# Fitting a nanobody to a KTSC domain

How can a binder grip a surface where charged side chains crowd around exposed backbone and nonpolar patches? Charged and polar groups need new partners when they lose their water, while nonpolar surfaces need a close fit. This is the problem posed by a site of strands, helices and loops on the KTSC domain-containing protein from Terriglobus.

Target sequence: MTGSIRAMRYDEVGQVLTVDFRDWAGTTRYFEVPPAEWAALSAVFQKAAYLQQVLHPRHRSEHLQAA

Starting nanobody (VHH): QVQLQESGGGLVQAGGSLRLSCAASGRTFSTYTVGWYRQAPGKEREFVATINRGGRTLYADSVKGRFTISRDNAKNTVYLQMNSLKPEDTAVYYCAAVPDDGDGQYVIIDPGYYYWGQGTQVTVSS

A model of the two together, with the target as the first chain:
């Protein structure tokens, strides 16, 4: 994970978590994210750490660089 | 454009309650996800609670069971009922809104990238 989190958006129907990063660090989409894992991420104080240490290793992802 | 006004803050003793209001003008609130955030001096702004267009809610662990977010679309207002307040809840509270297309999305916003009002101060004395 580079840069701090700017925003997170979760699509429950598609089970896709989209994370936008600050400072031109782009966007990462995480696939097959169950609602329970999104709820856990949304509830913890240290969201960037949880994302990097817990969620990121468990899910296929796609990184999109800012245009 | 949505213009947001927070109100309802104040000084309260530990164990007390407050209700914050986030009133919108310019556009209806009913198609927006609305969230509450707070910032204590010298700390990062943190997520507190959010409510989406369909009424689904999310809460930070630190406030679960004590805070309740709700919306009244007829009044174009979102509320944060804060019960069992602790000194650790002392902060400036901000609301923010983003468009919600109704597909079950939830949004957590970094305050540095969205417009934020002046906020409303909540001070909890021990």
């Amino acid at each position: 994970m580079t840069g701090s989190i700017r925003a997170m958006r979760y699509d429950e129907v598609g089970q896709v978590l989209t994370v936008d990063f600050r400072d031109w660090a782009g966007t990462t989409r995480y696939f097959e994210v169950p609602p329970a894992e999104w709820a856990a991420l949304s509830a913890v104080f240290q969201k960037a750490a949880y994302l990097q240490q817990v969620l990121h290793p468990r899910h296929r992802s796609e990184h999109l660089q800012a245009a | 454009q949505v213009q947001l006004q927070e109100s309802g803050g104040g000084l309260v003793q530990a164990g007390g309650s407050l209700r914050l209001s986030c009133a919108a003008s310019g556009r209806t609130f009913s198609t927006y996800t609305v969230g509450w955030y707070r910032q204590a001096p010298g700390k990062e702004r943190e997520f507190v609670a959010t409510i989406n267009r369909g009424g689904r809610t999310l809460y930070a662990d630190s406030v679960k069971g004590r805070f309740t977010i709700s919306r009244d679309n007829a009044k174009n207002t979102v509320y944060l009922q804060m019960n069992s307040l602790k000194p650790e809840d002392t902060a400036v509270y901000y609301c923010a809104a983003v468009p919600d297309d109704g597909d079950g999305q939830y949004v957590i916003i970094d305050p540095g990238y969205y417009y934020w009002g002046q906020g409303t101060q909540v001070t909890v004395s021990s």

Every structure and outcome here comes from computation rather than measurement. Residues are numbered sequentially along each chain, not by an antibody scheme. Each design mutates the current lead, initially the starting nanobody, and is compared with it.

## Design 1: R56N and Y113W

Q: What happens to predicted binding if we go with R56N and Y113W?

A: It gets weaker. In the current lead, R56 in CDR2 forms a salt bridge with target E12, and Y113 in CDR3 rests against target R6. Asparagine removes a charge and tryptophan adds bulk, but the variant cannot be placed reliably, and either mutation could be responsible.

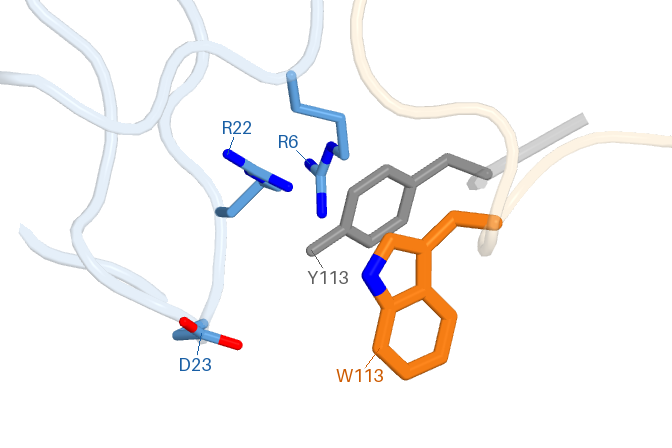
Y113W is shown near target R6, R22 and D23, with the old side chain gray, the new one orange and target residues blue. Dashes in these pictures mark polar contacts in a single prediction; the text counts only contacts that most of the models share.

## Design 2: I108P and Y113E

Q: Will I108P and Y113E let the modelled binder engage the target more strongly?

A: No, far less strongly. Binder I108 in CDR3 grazes target R6 and A7 beforehand, and afterward no dependable binding geometry emerges. Proline may distort the loop backbone, though this pair alone cannot separate that from losing the tyrosine.

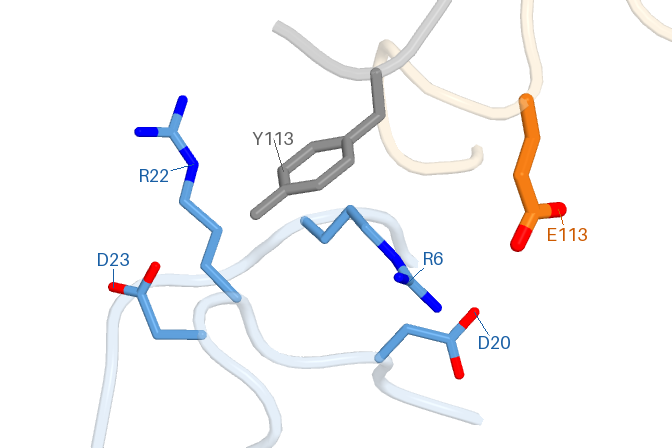
Y113E is overlaid on the earlier pose, near target R6, D20, R22 and D23.

## Design 3: Y113Q

Q: Does Y113Q strengthen or weaken the predicted complex?

A: It weakens it greatly. Glutamine can form hydrogen bonds but lacks the ring that lies against target R6. That packing may matter in this lead, although the variant's contacts are uncertain.

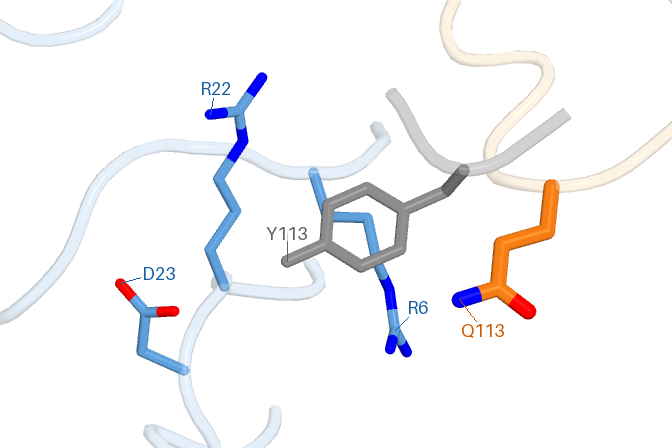
Y113Q is overlaid on the earlier pose, near target R6, R22 and D23.

## Design 4: L58N and D110E

Q: What happens to computed binding with L58N and D110E?

A: It weakens. Binder L58 in CDR2 sits against target W38. Binder D110 in CDR3 pairs backbones with target R6 and forms a salt bridge with target R22. Asparagine makes a greasy contact polar, while glutamate moves the charge outward. With no clear pose, neither can be singled out.

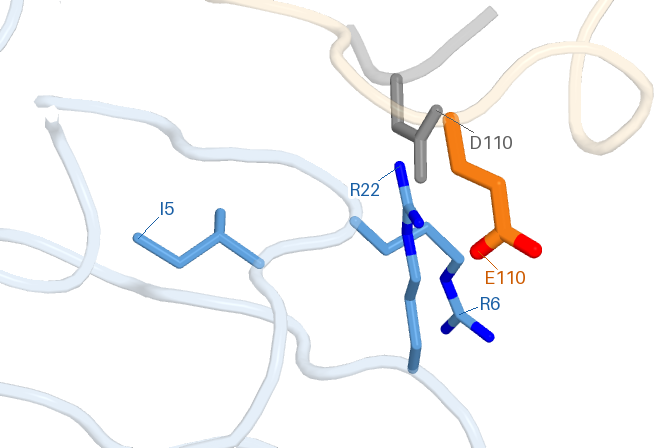
D110E is shown with target I5, R6 and R22.

## Design 5: I108W

Q: Is I108W expected to make the binder engage more strongly?

A: No, much less strongly. Isoleucine only brushes target R6 and A7, yet light contact need not mean spare room. The large indole may crowd the loop, though the model is too uncertain to confirm this.

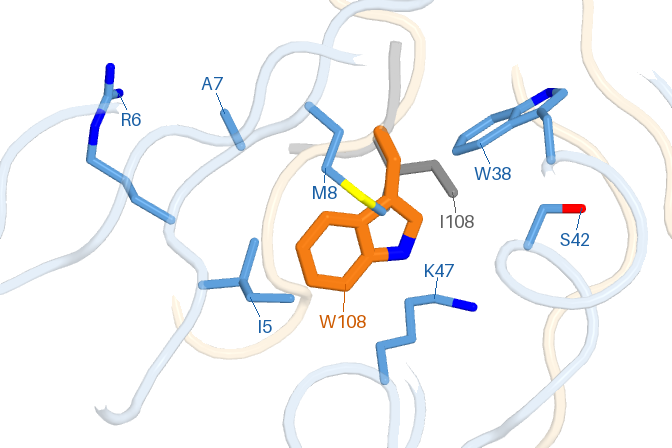
I108W is shown with target residues including R6, A7, M8 and W38.

## Design 6: Y113D

Q: Does Y113D strengthen or weaken the modelled complex?

A: It weakens it. Aspartate could in principle pair with target R6, but no trustworthy arrangement appears. A short acid seems a poor substitute for the ring's packing in this lead.

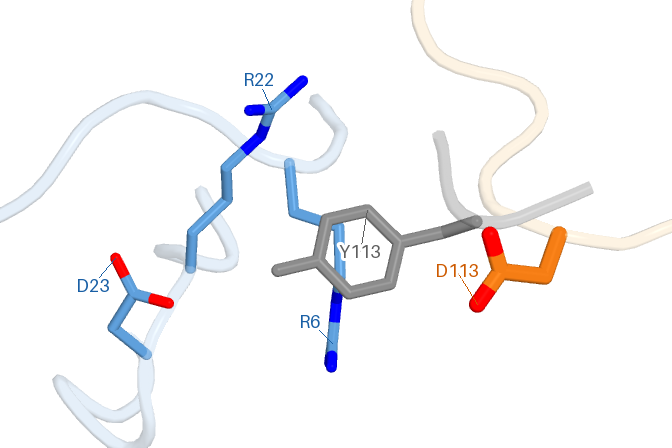
Y113D is overlaid on the earlier pose, near target R6, R22 and D23.

## Design 7: Y106S

Q: What happens to predicted binding if we choose Y106S?

A: It gets much weaker. Binder Y106 in CDR3 makes only glancing contact with target M8 and R9, and the serine variant has no settled placement. Such slight contacts do not explain so large a loss.

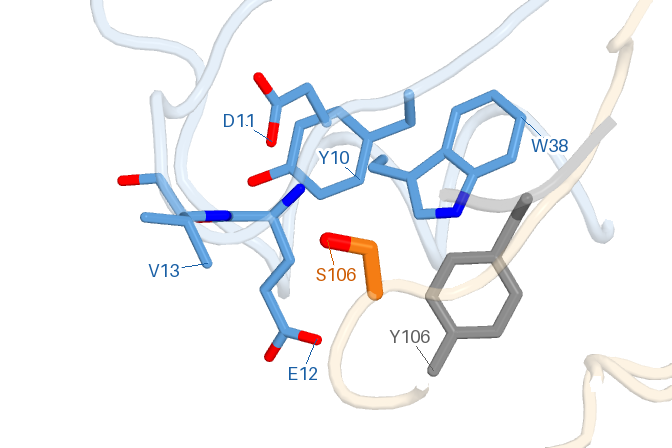
Y106S is overlaid on the earlier pose, near target residues including Y10, D11 and W38.

## Design 8: Y113E

Q: Will Y113E alone give stronger predicted engagement?

A: No, weaker. The packing against target R6 disappears, and glutamate finds no lasting partner despite its complementary charge. The loss is smaller than in design 2, suggesting that I108P adds its own cost there.

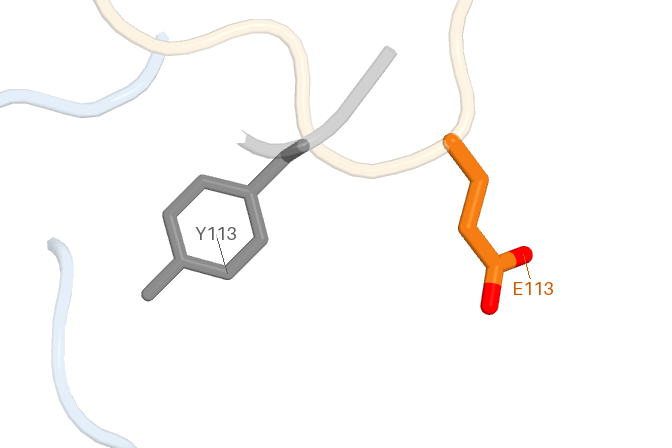
Y113E is shown with the old binder overlaid on the new pose.

## Design 9: Q105Y

Q: Does Q105Y strengthen or weaken the computed complex?

A: It weakens it sharply. Binder Q105 in CDR3 skims target R9 and Y10, while the variant's position is unresolved. A rigid ring may not fit where a slender amide does. The starting nanobody remains the current lead.

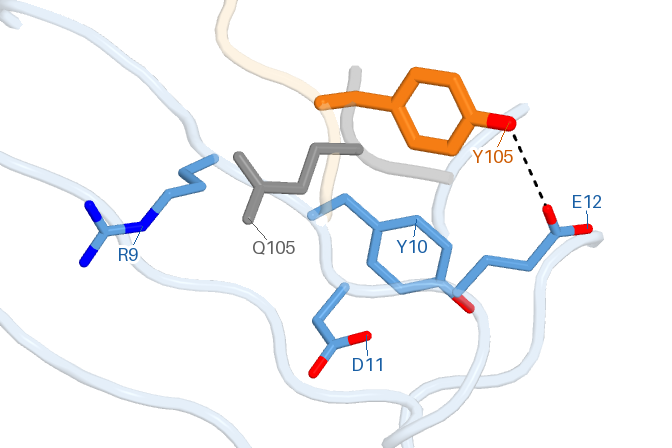
Q105Y is shown with target R9, Y10, D11 and E12.

## Design 10: F29I and I109L

Q: What happens to modelled binding with F29I and I109L?

A: It improves greatly. Binder I109 in CDR3 hardly reaches target R6 and A7. L109 nestles against target I5 and K47, and its backbone hydrogen-bonds to target R22 and to the backbone of R6. Leucine branches farther from the main chain, which may let the loop settle closer.

Binder position 29 in CDR1 has no persistent target contact before or after, but an indirect contribution cannot be excluded. Both mutations carry forward.

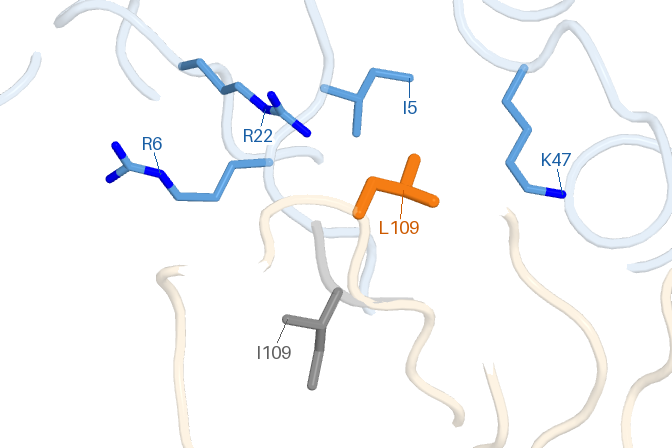
I109L is shown near target I5, R6, R22 and K47, with the old binder overlaid on the new pose.

## Design 11: G104M

Q: Will G104M let the modelled binder engage more strongly?

A: Yes, more strongly. This CDR3 glycine scarcely meets target Y10, whereas methionine lies across R9, Y10 and D11. Even charged residues offer hydrocarbon surface, and a flexible nonpolar side chain plausibly exploits it. G104M joins the current lead.

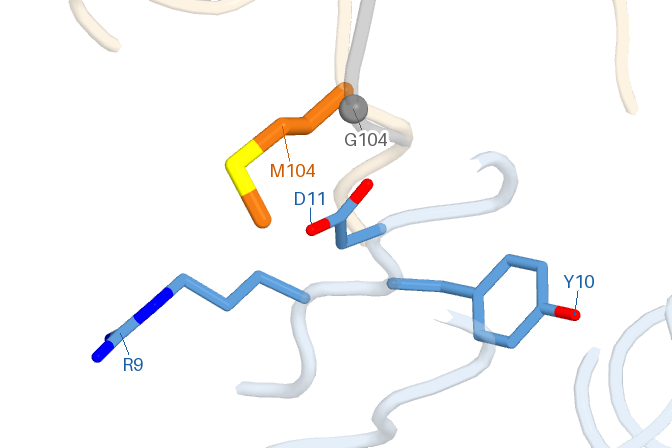
G104M is shown with target R9, Y10 and D11.

## Design 12: D110M

Q: Does D110M strengthen or weaken the predicted complex?

A: It weakens it greatly. Methionine keeps the backbone hydrogen bond to target R6 and the packing against R6 and R22, but offers these arginines no negative charge. Binder Y113 also loses its contacts with target R6, A7 and D20, so the acid may help position this part of CDR3.

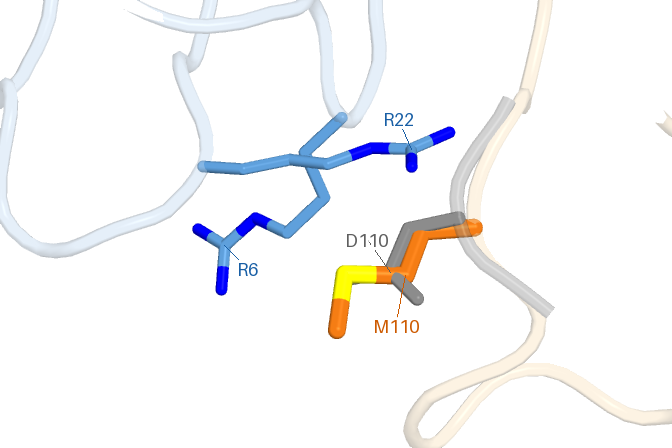
D110M is shown with target R6 and R22.

## Design 13: L109K

Q: What happens to computed binding if we go with L109K?

A: It falls steeply. Leucine fits against target I5 and K47, where lysine would bring a positive charge beside a nonpolar residue and a like charge. That mismatch is a likely cause, although the variant yields no reliable pose.

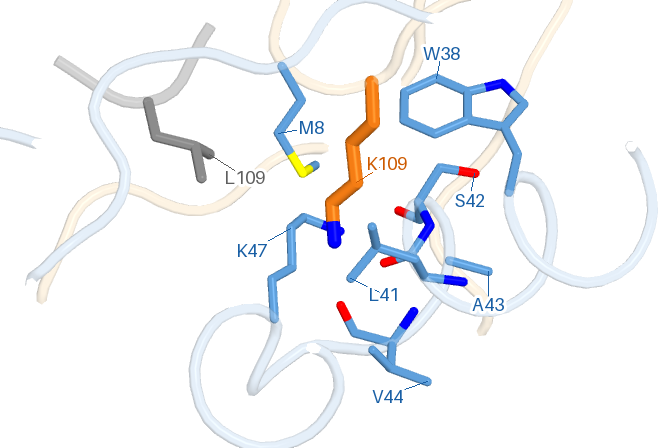
L109K is overlaid on the earlier pose, near target residues including M8, W38 and K47.

## Design 14: T33A

Q: Is T33A predicted to make the binder engage more strongly?

A: Yes, more strongly. Neither residue at this CDR1 position holds a contact with the target. Elsewhere, binder L58 trades target S42 for A39, and binder V107 gains packing against target K47. The smaller side chain may therefore act indirectly, letting the loops adjust. T33A carries forward.

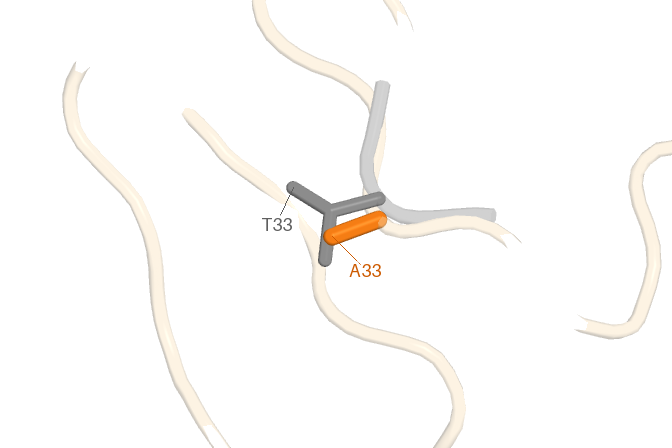
T33A is shown with no target residue close enough to draw.

## Design 15: Y113A

Q: Does Y113A strengthen or weaken the modelled complex?

A: It does neither to any clear degree. Alanine still touches target R6 but gives up packing against A7 and a hydrogen bond to D20. The ring appears dispensable here. The earlier losses involve both other substitutions and another lead, so either could explain the contrast. The current lead keeps Y113.

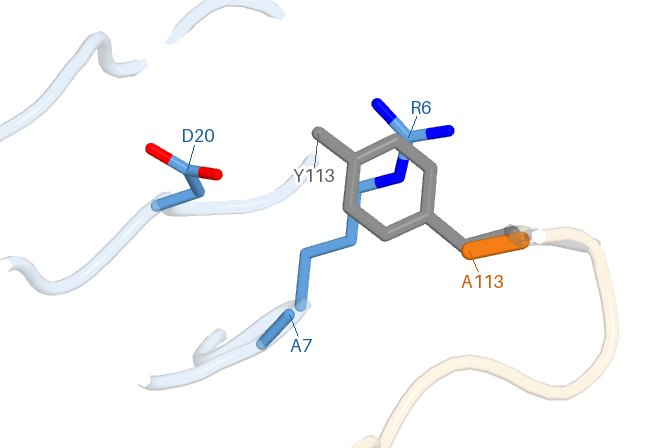
Y113A is shown with target R6, A7 and D20.

## Design 16: D110I

Q: What happens to predicted binding with D110I?

A: It gets far weaker. Isoleucine preserves the backbone bond and packing but loses the salt bridge that aspartate now makes with target R6. Binder L109 also loses its hydrogen bond to target R22, and binder Y113 parts from target A7 and D20. As with methionine, nonpolar packing seems unable to replace the acid.

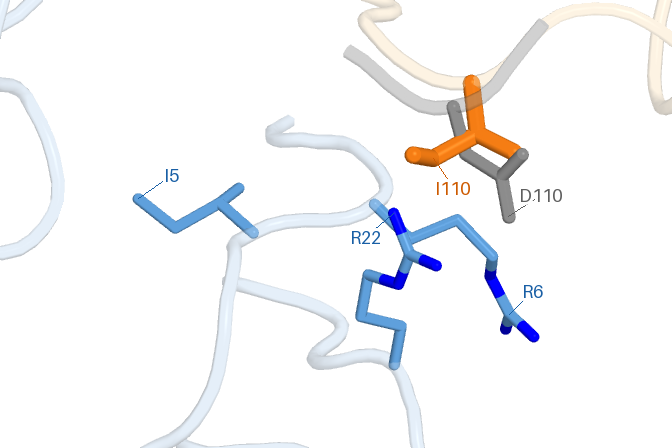
D110I is shown with target I5, R6 and R22.

## What this target wants

The best overall is design 14, carrying F29I, T33A, G104M and I109L. It is predicted to bind far better than the start, with a confidently modelled interface.

Final sequence: QVQLQESGGGLVQAGGSLRLSCAASGRTISTYAVGWYRQAPGKEREFVATINRGGRTLYADSVKGRFTISRDNAKNTVYLQMNSLKPEDTAVYYCAAVPDDGDMQYVILDPGYYYWGQGTQVTVSS

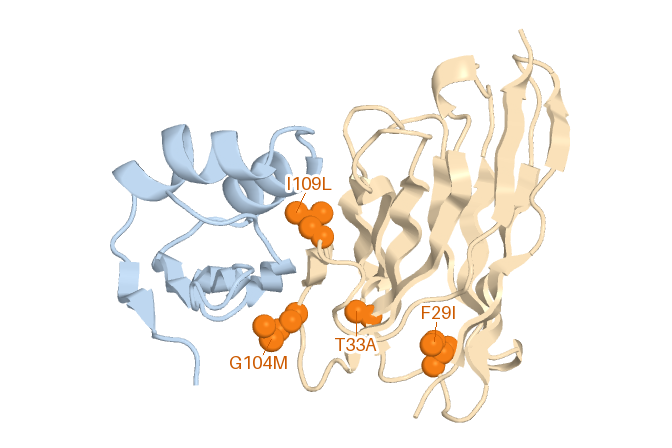
The whole final complex shows the target in pale blue and the binder in pale orange, with side chains that differ from the start as orange spheres.

The predictions favor a CDR3 that runs along the target's strand, with binder Q105 pairing backbones with target Y10, V107 with M8, and L109 and D110 with R6. Its preferred side chains are a flexible nonpolar one at 104, an amide at 105 that hydrogen-bonds to target W38, a ring at 106 against target R9, and aliphatic ones from 107 to 109. A short acid suits 110, beside the target's arginines.

Around this core, binder R56 pairs with target E12, and binder L58 covers target W38 and A39. Framework residues E46, F47 and D61 meet target F45, K47 and A43, respectively. Away from the contacts, alanine is favored over threonine at binder position 33.

The predictions disfavor lysine at 109 and nonpolar replacements at 110. In the starting nanobody, they also disfavor bulky rings at 105 or 108, serine at 106, and glutamine or acids at 113, although the final design tolerates alanine there.